# An antibody interface with the OCT domain of Obg

The target is the OCT domain of the GTPase Obg from Dictyoglomus thermophilum, and the binder is an antibody Fv.

Target sequence: IQETKEGRVETEEIPEVIREKDLWILKDKKTESLANKLDLYNPQAFSYFSNYIKRRGIIKLINRAKVKDGEKIKIGDYIFKYNA

Starting Fv: VH: EVQLVESGGGLVKPGGSLRLSCAASGFSISKYVMHWVRQTPEKRLEWVATITNRNGSTYFPDSVKGRFTISRDNAKNSLYLQMNSLRAEDTAVYYCARAWGPVVNGNNGENDVWGQGTTVTVSS VL: DIVMTQTPLSLSVTPGQPASISCKSSQRLSNFPGNGLYNWYLQKPGQSPQLLIYYGDDRASGVPDRFSGSGSGTDFTLKISRVEAEDVGVYYCMQQFLASITFGGGTKVEIK

A model of the two together, with the target as the first chain:
């Protein structure tokens, strides 16, 4: 049963990966915002980001979508070439 | 046409300093990760500096860290390499390069751009 | 630091014959999101280096399809299916992991 505005239910964002043309796109505002704030050339920032996407279930999501080796994934302003 | 032109090379004694310039045309330097790469007399290629486009973070190998700095002037569309405490091992042709490699931050395609190089000789 | 070992040091090839250049990295960098970036460059006589292959197997714009890259883990190969006179020069492999960039020692390719 859908509640009215009177009852307040905050829905956690559910990450999803969608295919657009030759590119996979992660739809998750929290992960996209984090990526855009970080300089992923920096090893400490990269390690933090890698752990974050693992804990948030992004790796499991990508596996479930059956992203293939050599395909590209966009996360925020970054594009990665996927290898399992 | 996309072009990079290095200048400022020359002969310098050990312990000296030198500032290299790289003028970019045909693109905005502020939108790309930029590198300095040197080629030794033995023809080995060595990375020496990177400046990112996002927040201007800089990165260096241990061989030059603390001695070299990289900067850019977006208004002049130019990249700079300040080299201090120069050593004979720093003798090389110095290239500036627009980020090579596939996709970093989504700004670059597959093309990589190098300048023609400027020669630095560190000798007594 | 990552060491890139490139072989052979030089290669003398009869025109129209294939050539193969090997590069080995001291460190495996292959899992998402920590993918290594693997490039091949050609420096023709009197010129600056130019990109041939990026991401291990993607050809740069304008590079003929006789050039191909392959490999996995720590072992990477550049193949030229039919060497032409304009392919003379020094070939370099390159690995990038985060901000760290390392080049191979180079392979000089000459025509017999």
């Amino acid at each position: 049963i859908q509640e009215t505005k009177e009852g307040r239910v905050e829905t956690e964002e559910i990450p999803e990966v969608i295919r657009e043309k030759d590119l996979w796109i992660l739809k998750d505002k929290k992960t996209e915002s984090l990526a855009n704030k970080l300089d992923l050339y920096n090893p400490q920032a990269f390690s933090y980001f890698s752990n974050y996407i693992k804990r948030r279930g992004i790796i499991k999501l990508i596996n479930r979508a059956k992203v293939k080796d050599g395909e590209k994934i966009k996360i925020g302003d970054y594009i990665f070439k996927y290898n399992a | 046409e996309v072009q990079l032109v290095e200048s400022g090379g020359g002969l310098v004694k050990p312990g000296g300093s030198l500032r290299l310039s790289c003028a970019a045309s045909g693109f905005s330097i502020s939108k790309y990760v930029m590198h300095w790469v040197r080629q030794t007399p033995e023809k080995r290629l060595e990375w020496v500096a990177t400046i990112t486009n996002r927040n201007g973070s800089t990165y260096f190998p241990d061989s030059v860290k603390g001695r070299f700095t990289i900067s850019r002037d977006n208004a002049k569309n130019s990249l700079y390499l300040q080299m201090n405490s120069l050593r004979a091992e720093d003798t090389a042709v110095y290239y500036c390069a627009r980020a090579w490699g596939p996709v970093v931050n989504g700004n670059n395609g597959e093309n990589d751009v190098w300048g023609q190089g400027t020669t630095v000789t560190v000798s007594s | 630091d990552i060491v890139m070992t490139q072989t052979p040091l030089s290669l003398s090839v009869t025109p129209g014959q294939p050539a193969s250049i090997s590069c080995k990295s001291s460190q495996r960098l292959s899992n998402f999101p920590g993918n290594g970036l693997y490039n091949w460059y050609l420096q023709k006589p009197g010129q600056s280096p130019q990109l041939l292959i990026y991401y291990g197997d993607d050809r740069a714009s304008g590079v003929p399809d006789r050039f191909s890259g392959s490999g996995s883990g720590t072992d990477f190969t550049l193949k030229i299916s039919r060497v032409e006179a304009e392919d003379v020069g020094v070939y370099y492999c390159m690995q990038q992991f985060l901000a760290s960039i390392t080049f191979g020692g180079g392979t000089k390719v000459e025509i017999k």

Binder residues carry H: or L: for the heavy or light chain, and target residues have no prefix. Numbering is sequential along each chain.

The site includes a loop bearing D39 and Y41, a strand from Y78 to N83, and a hydrophobic patch around F46, I53 and F80. Every structure and binding outcome here comes from computation, not experiment. Each mutant is made from the best design so far and compared with it, and only improvements are kept.

## The strand and its neighbors

L:N35K replaces an asparagine that hydrogen-bonds to the K81 backbone and rests against N83. The change is computed to be unfavorable. The mutant cannot be placed reliably on the target, so contacts offer no explanation.

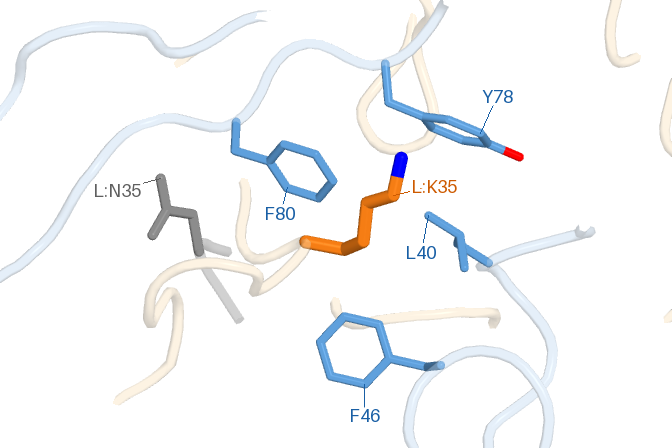
L:N35K near L40, F46, Y78 and F80, with the old binder overlaid on the new pose, the old side chain gray, the new one orange and target residues blue. Dashes in these pictures mark polar contacts in a single prediction; the text follows the consensus of the predictions, so the two can differ.

H:G106I adds a side chain where glycine has no steady target contact. It is expected to enhance affinity slightly and is kept. The isoleucine lies against I79, which H:V103 releases. Trading one hydrophobic partner for another may explain why the gain is small.

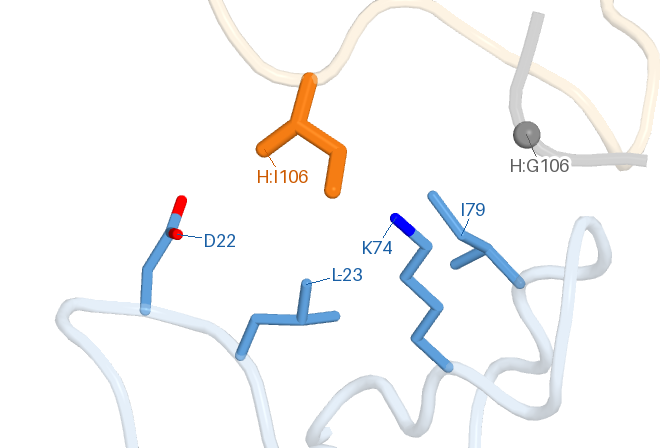
H:G106I near D22, L23, K74 and I79, with the old binder overlaid on the new pose.

H:P102V and L:N35G replace a proline that grazes Y78 and the asparagine that meets K81 and N83. This mutant is inferior by the score. The valine touches Y78 and hydrogen-bonds through its backbone to Y41 and I79, while the glycine loses the K81 bond and only brushes N83. That loss, or looser loops, may outweigh the gains, but neither change is isolated.

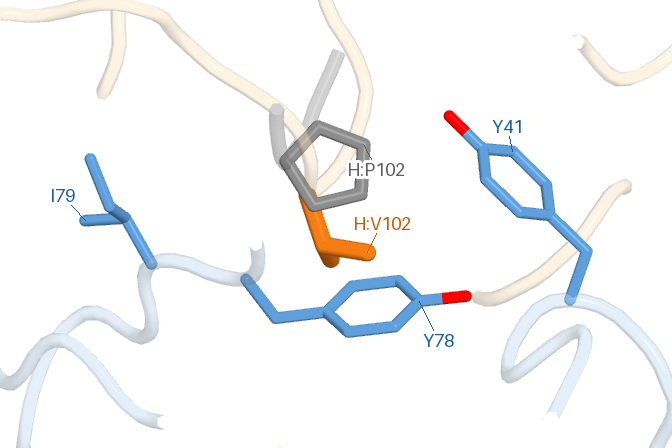
H:P102V with Y41, Y78 and I79.

H:R54K alters an arginine that forms a salt bridge with D77 and hydrogen-bonds to Y78 and the N36 backbone. Predicted affinity hardly moves. Lysine loses Y78 but preserves the N36 and D77 interactions, apparently an adequate substitute.

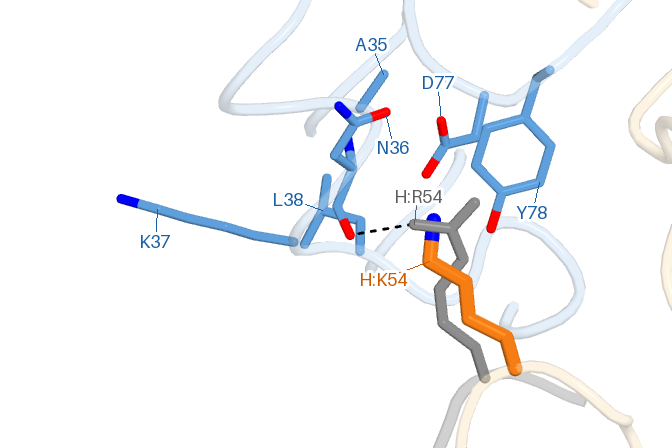
H:R54K with N36, D77 and Y78.

L:F32L shrinks a side chain nestled among I59, I62, I73, F80 and Y82, while L:A99W enlarges one that skims Y41. The pair is expected to reduce affinity greatly. No dependable binding geometry emerges, so lost aromatic packing and crowding near Y41 remain only possible causes.

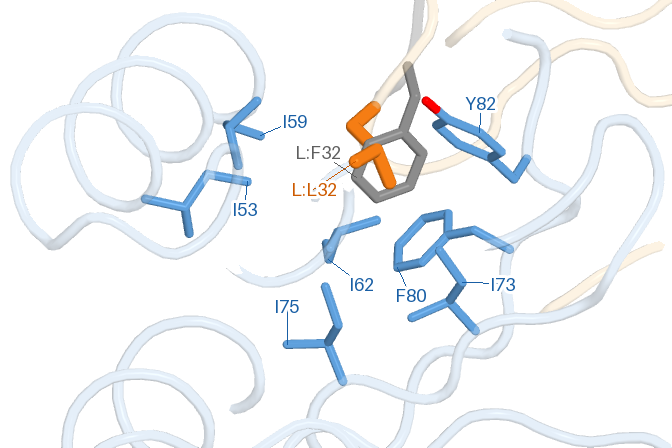
L:F32L with I59, I62, I73, F80 and Y82.

H:V103T and L:A99M replace a valine touching D77 and the alanine beside Y41. Together they are computed to be unfavorable. Threonine meets I79 and methionine meets Y41, but L:D58 loses its salt bridge to K72, and H:Y59 leaves N42. Extra bulk at L:99 would fit both this mutant and the previous one, though it is never tested alone.

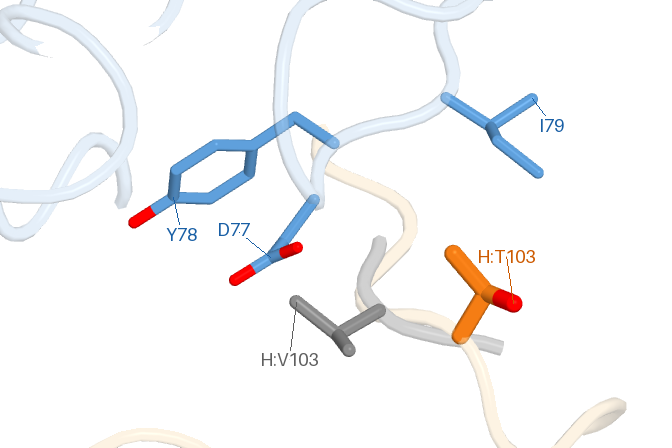
H:V103T with D77, Y78 and I79.

L:D57S removes a carboxylate that pairs with K81. The result is level by the score. Serine hydrogen-bonds to the same lysine, which may compensate for the salt bridge.

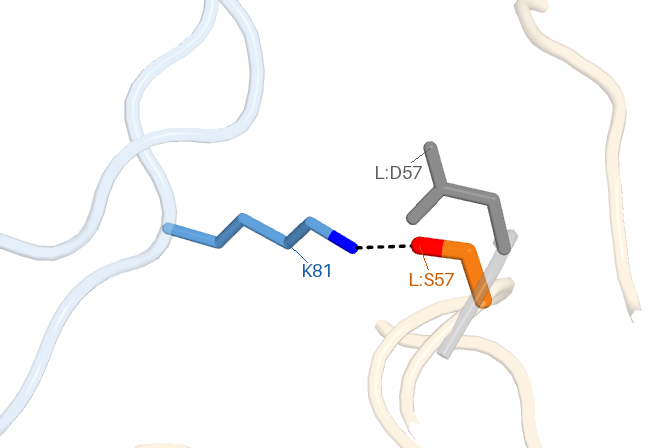
L:D57S with K81.

## The CDR-H3 and CDR-L1 loops

H:P102E puts a charge in place of the proline at the edge of Y78. The change is computed to be neutral. Glutamate only brushes I79 and F80, probably too lightly to matter.

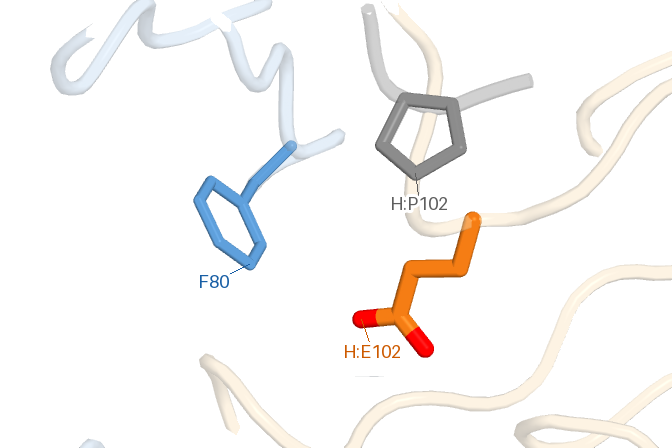
H:P102E near F80, with the old binder overlaid on the new pose.

H:V103R replaces the valine against D77. Affinity is expected to stay about the same. Arginine forms a salt bridge with D77 and hydrogen-bonds to Y78 and the backbones of A35, N36 and L38, while H:R54 loses its packing against Y78. Polar groups must shed water to pair, a cost that may cancel the benefit.

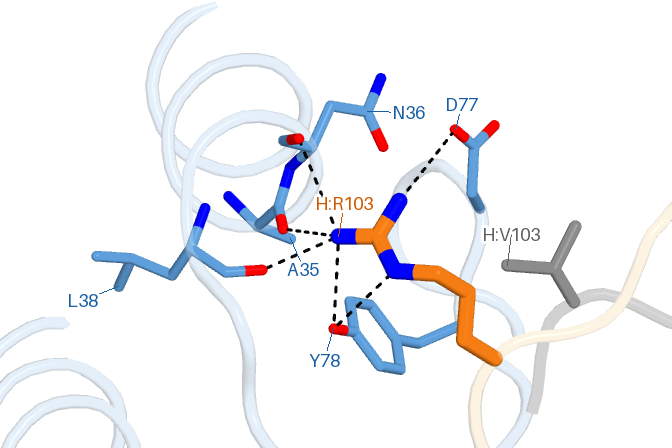
H:V103R with A35, N36, L38, D77 and Y78.

H:N107I and L:G34F replace an asparagine without a steady partner and a glycine that just reaches F46. The mutant is slightly superior by the score, and both changes are kept. Isoleucine meets I79, and phenylalanine settles among F46, I53, I75 and F80. The pose shifts, with L:P33 gaining I59 and Y82 as L:F32 gives up I62 and I73. Burying nonpolar surface probably helps, offset by the packing surrendered, but the credit cannot be divided between the changes.

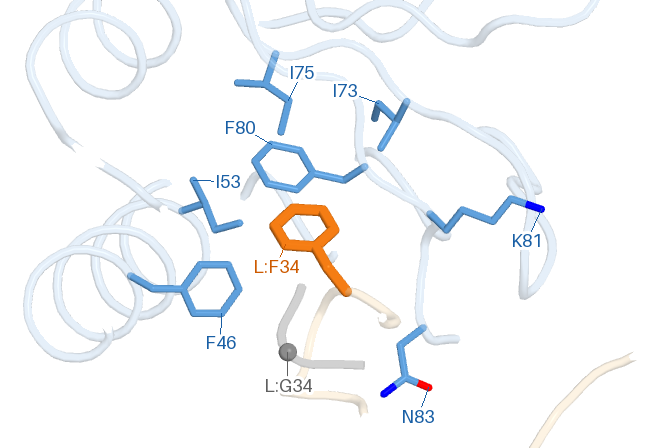
L:G34F with F46, I53, I75 and F80.

H:N105G removes a side chain that has no lasting contact with the target. The computed effect is negligible. Glycine finds no partner either, suggesting that this position contributes little directly.

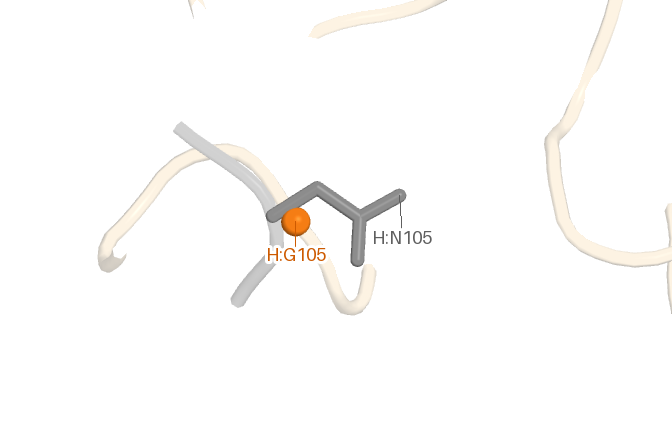
H:N105G, with no target residue near enough to draw.

L:N35S shortens the asparagine, which now lies against K81 and N83 and bonds to the K81 and Y82 backbones. By the score, it ties with the best design so far. Serine keeps the backbone pairing with K81 and bonds to that backbone through its hydroxyl too, perhaps making up for the lost packing.

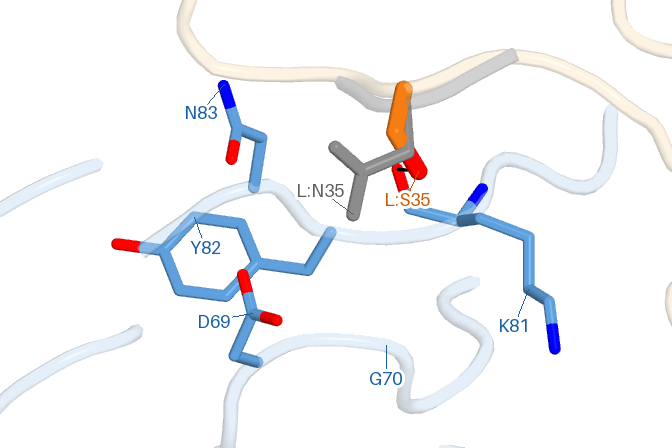
L:N35S with K81, Y82 and N83.

## CDR-H2 and the aromatic contacts

H:R54Y and H:S57K replace the arginine that engages N36 and D77 and a serine that hydrogen-bonds to D39. Expected affinity is essentially unchanged. Tyrosine lies along N36, K37 and L38 and bonds to the backbone there, while lysine touches D39 without a salt bridge. Broader packing may balance the lost polar interactions.

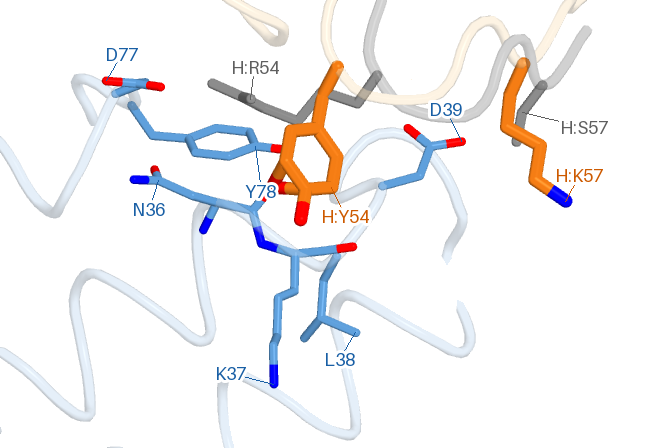
H:R54Y and H:S57K with N36, K37, L38, D39 and D77.

H:V33Y enlarges a valine against Y41, and L:Y55F removes the hydroxyl that bonds to the I79 backbone. The combination is computed to be neutral. H:Y33 keeps Y41 and hydrogen-bonds to D39, although H:S57 loses its own bond there. L:F55 retains the tyrosine's packing with K72, I79 and K81, suggesting that the ring matters more than the hydroxyl.

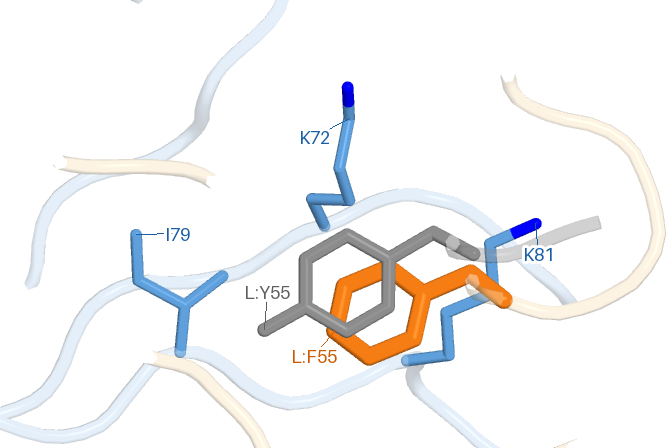
L:Y55F with K72, I79 and K81.

H:R54H shortens the side chain spanning N36 and D77. The score barely distinguishes the designs. Histidine rests against N36 and Y78 with no salt bridge, so pairing this position with D77 appears dispensable.

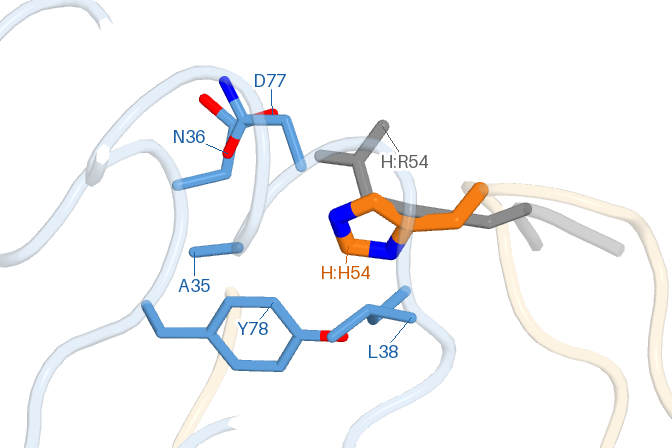
H:R54H with N36, D77 and Y78.

L:F32S removes a ring whose packing is now limited to I59. Little change in affinity is expected. Serine touches F46 and hydrogen-bonds through its backbone to N83. With L:P33 and L:F34 covering the hydrophobic patch, the old ring is probably redundant.

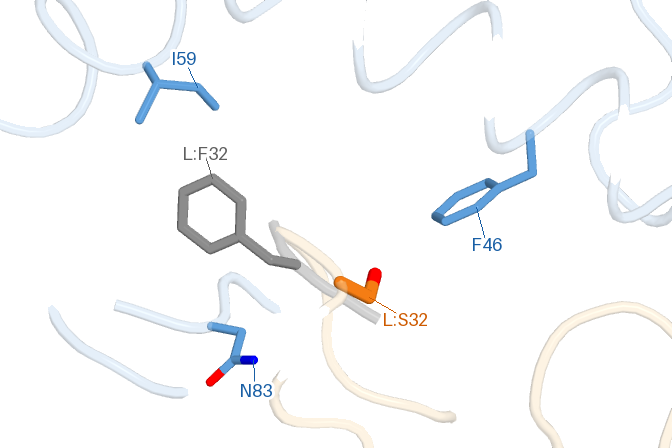
L:F32S with F46, I59 and N83.

H:T52I replaces a threonine leaning on Y41. It is computed to be neither favorable nor unfavorable. Isoleucine keeps Y41 and reaches D39, but H:S57 loses its hydrogen bond to D39, plausibly an even trade.

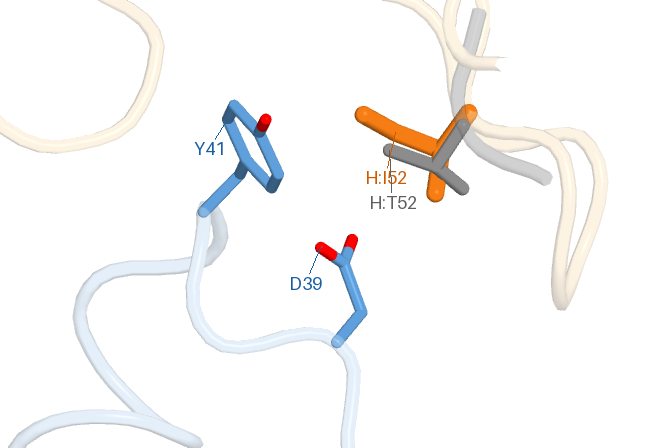
H:T52I with D39 and Y41.

## Around K81 and D39

L:N35K is made in the current background, where the asparagine contacts K81, Y82 and N83. It is expected to enhance affinity greatly and is kept. Lysine retains the backbone pairing with K81, stretches along K81, Y82 and N83, hydrogen-bonds to N83 and forms a salt bridge with D69. L:F34 also gains F49. The same change is unfavorable in the starting design, so the pose shift accompanying H:N107I and L:G34F may be what brings D69 within reach.

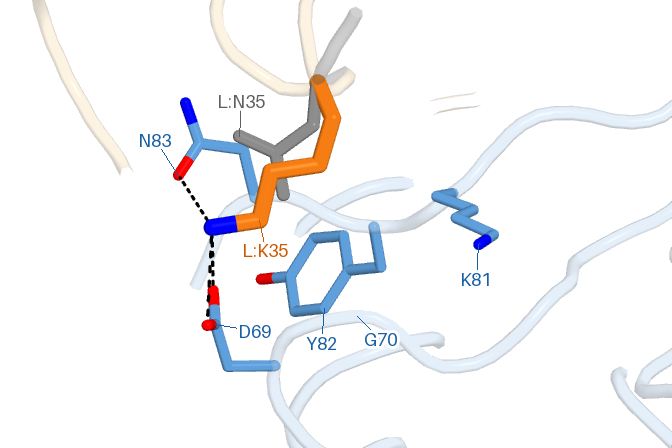
L:N35K with D69, K81, Y82 and N83.

H:Y59F alters a tyrosine that bonds to D39 and touches Y41, while L:Y55D replaces one lying against F80 and K81. This mutant is far inferior by the score. H:F59 meets Y41 and N42 but cannot bond to D39. L:D55 pairs with K72, yet the ring's packing disappears, as do the salt bridges from L:D57 and L:D58 to K81. Another carboxylate may unsettle this already acidic loop, though the missing H:Y59 hydroxyl could also contribute.

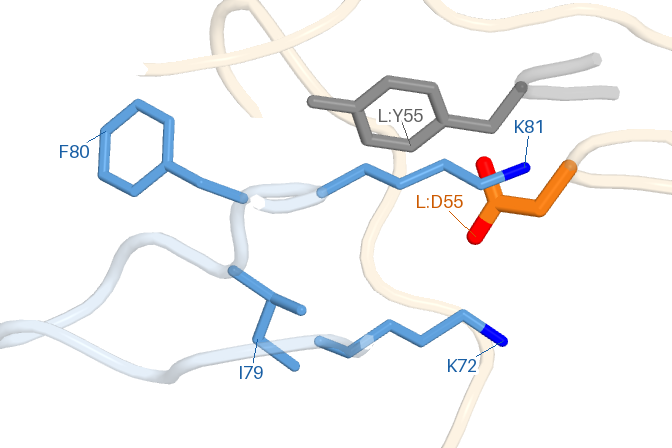
L:Y55D with K72, I79, F80 and K81.

## The whole interface

The best design overall carries H:G106I, H:N107I, L:G34F and L:N35K. It is far superior to the start by the score, and its interface is predicted with confidence.

Final Fv: VH: EVQLVESGGGLVKPGGSLRLSCAASGFSISKYVMHWVRQTPEKRLEWVATITNRNGSTYFPDSVKGRFTISRDNAKNSLYLQMNSLRAEDTAVYYCARAWGPVVNIINGENDVWGQGTTVTVSS VL: DIVMTQTPLSLSVTPGQPASISCKSSQRLSNFPFKGLYNWYLQKPGQSPQLLIYYGDDRASGVPDRFSGSGSGTDFTLKISRVEAEDVGVYYCMQQFLASITFGGGTKVEIK

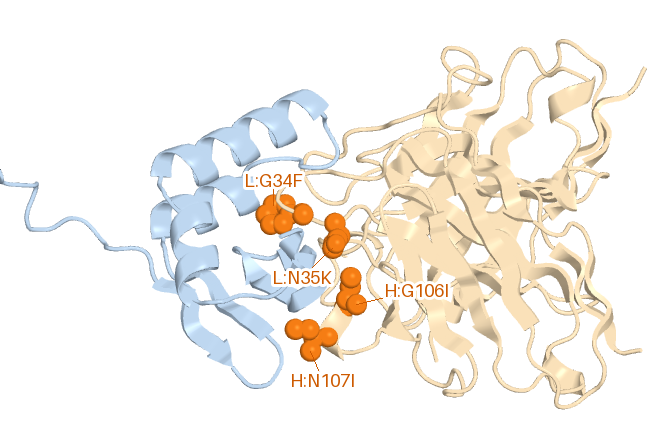
The final complex, with the target pale blue, the binder pale orange and side chains that differ from the start as orange spheres.

The predictions favor nonpolar cover for the hydrophobic patch, with an aromatic ring at L:34 among F46, F49, I53, I75 and F80, and L:P33 beside it. They also favor an aliphatic CDR-H3 side chain against I79, finally supplied by H:I107. In that setting, the clearest gain comes from a long, positive side chain at L:35 that follows the strand and reaches D69.

Around K81, the favored arrangement is an aromatic L:55 with acidic neighbors, although serine is tolerated at L:57. Y41 is surrounded by H:V33, H:T52, H:Y59, L:L98 and L:A99, while the hydroxyls of H:S57 and H:Y59 serve D39. H:54 accepts varied side chains, and extra polar contacts near D77 bring no predicted gain.

The predictions argue against lysine at L:35 in the unmodified starting design. Less certainly, because each comes paired with another change, they discourage bulk at L:99, glycine at L:35, aspartate at L:55 and loss of the H:Y59 hydroxyl.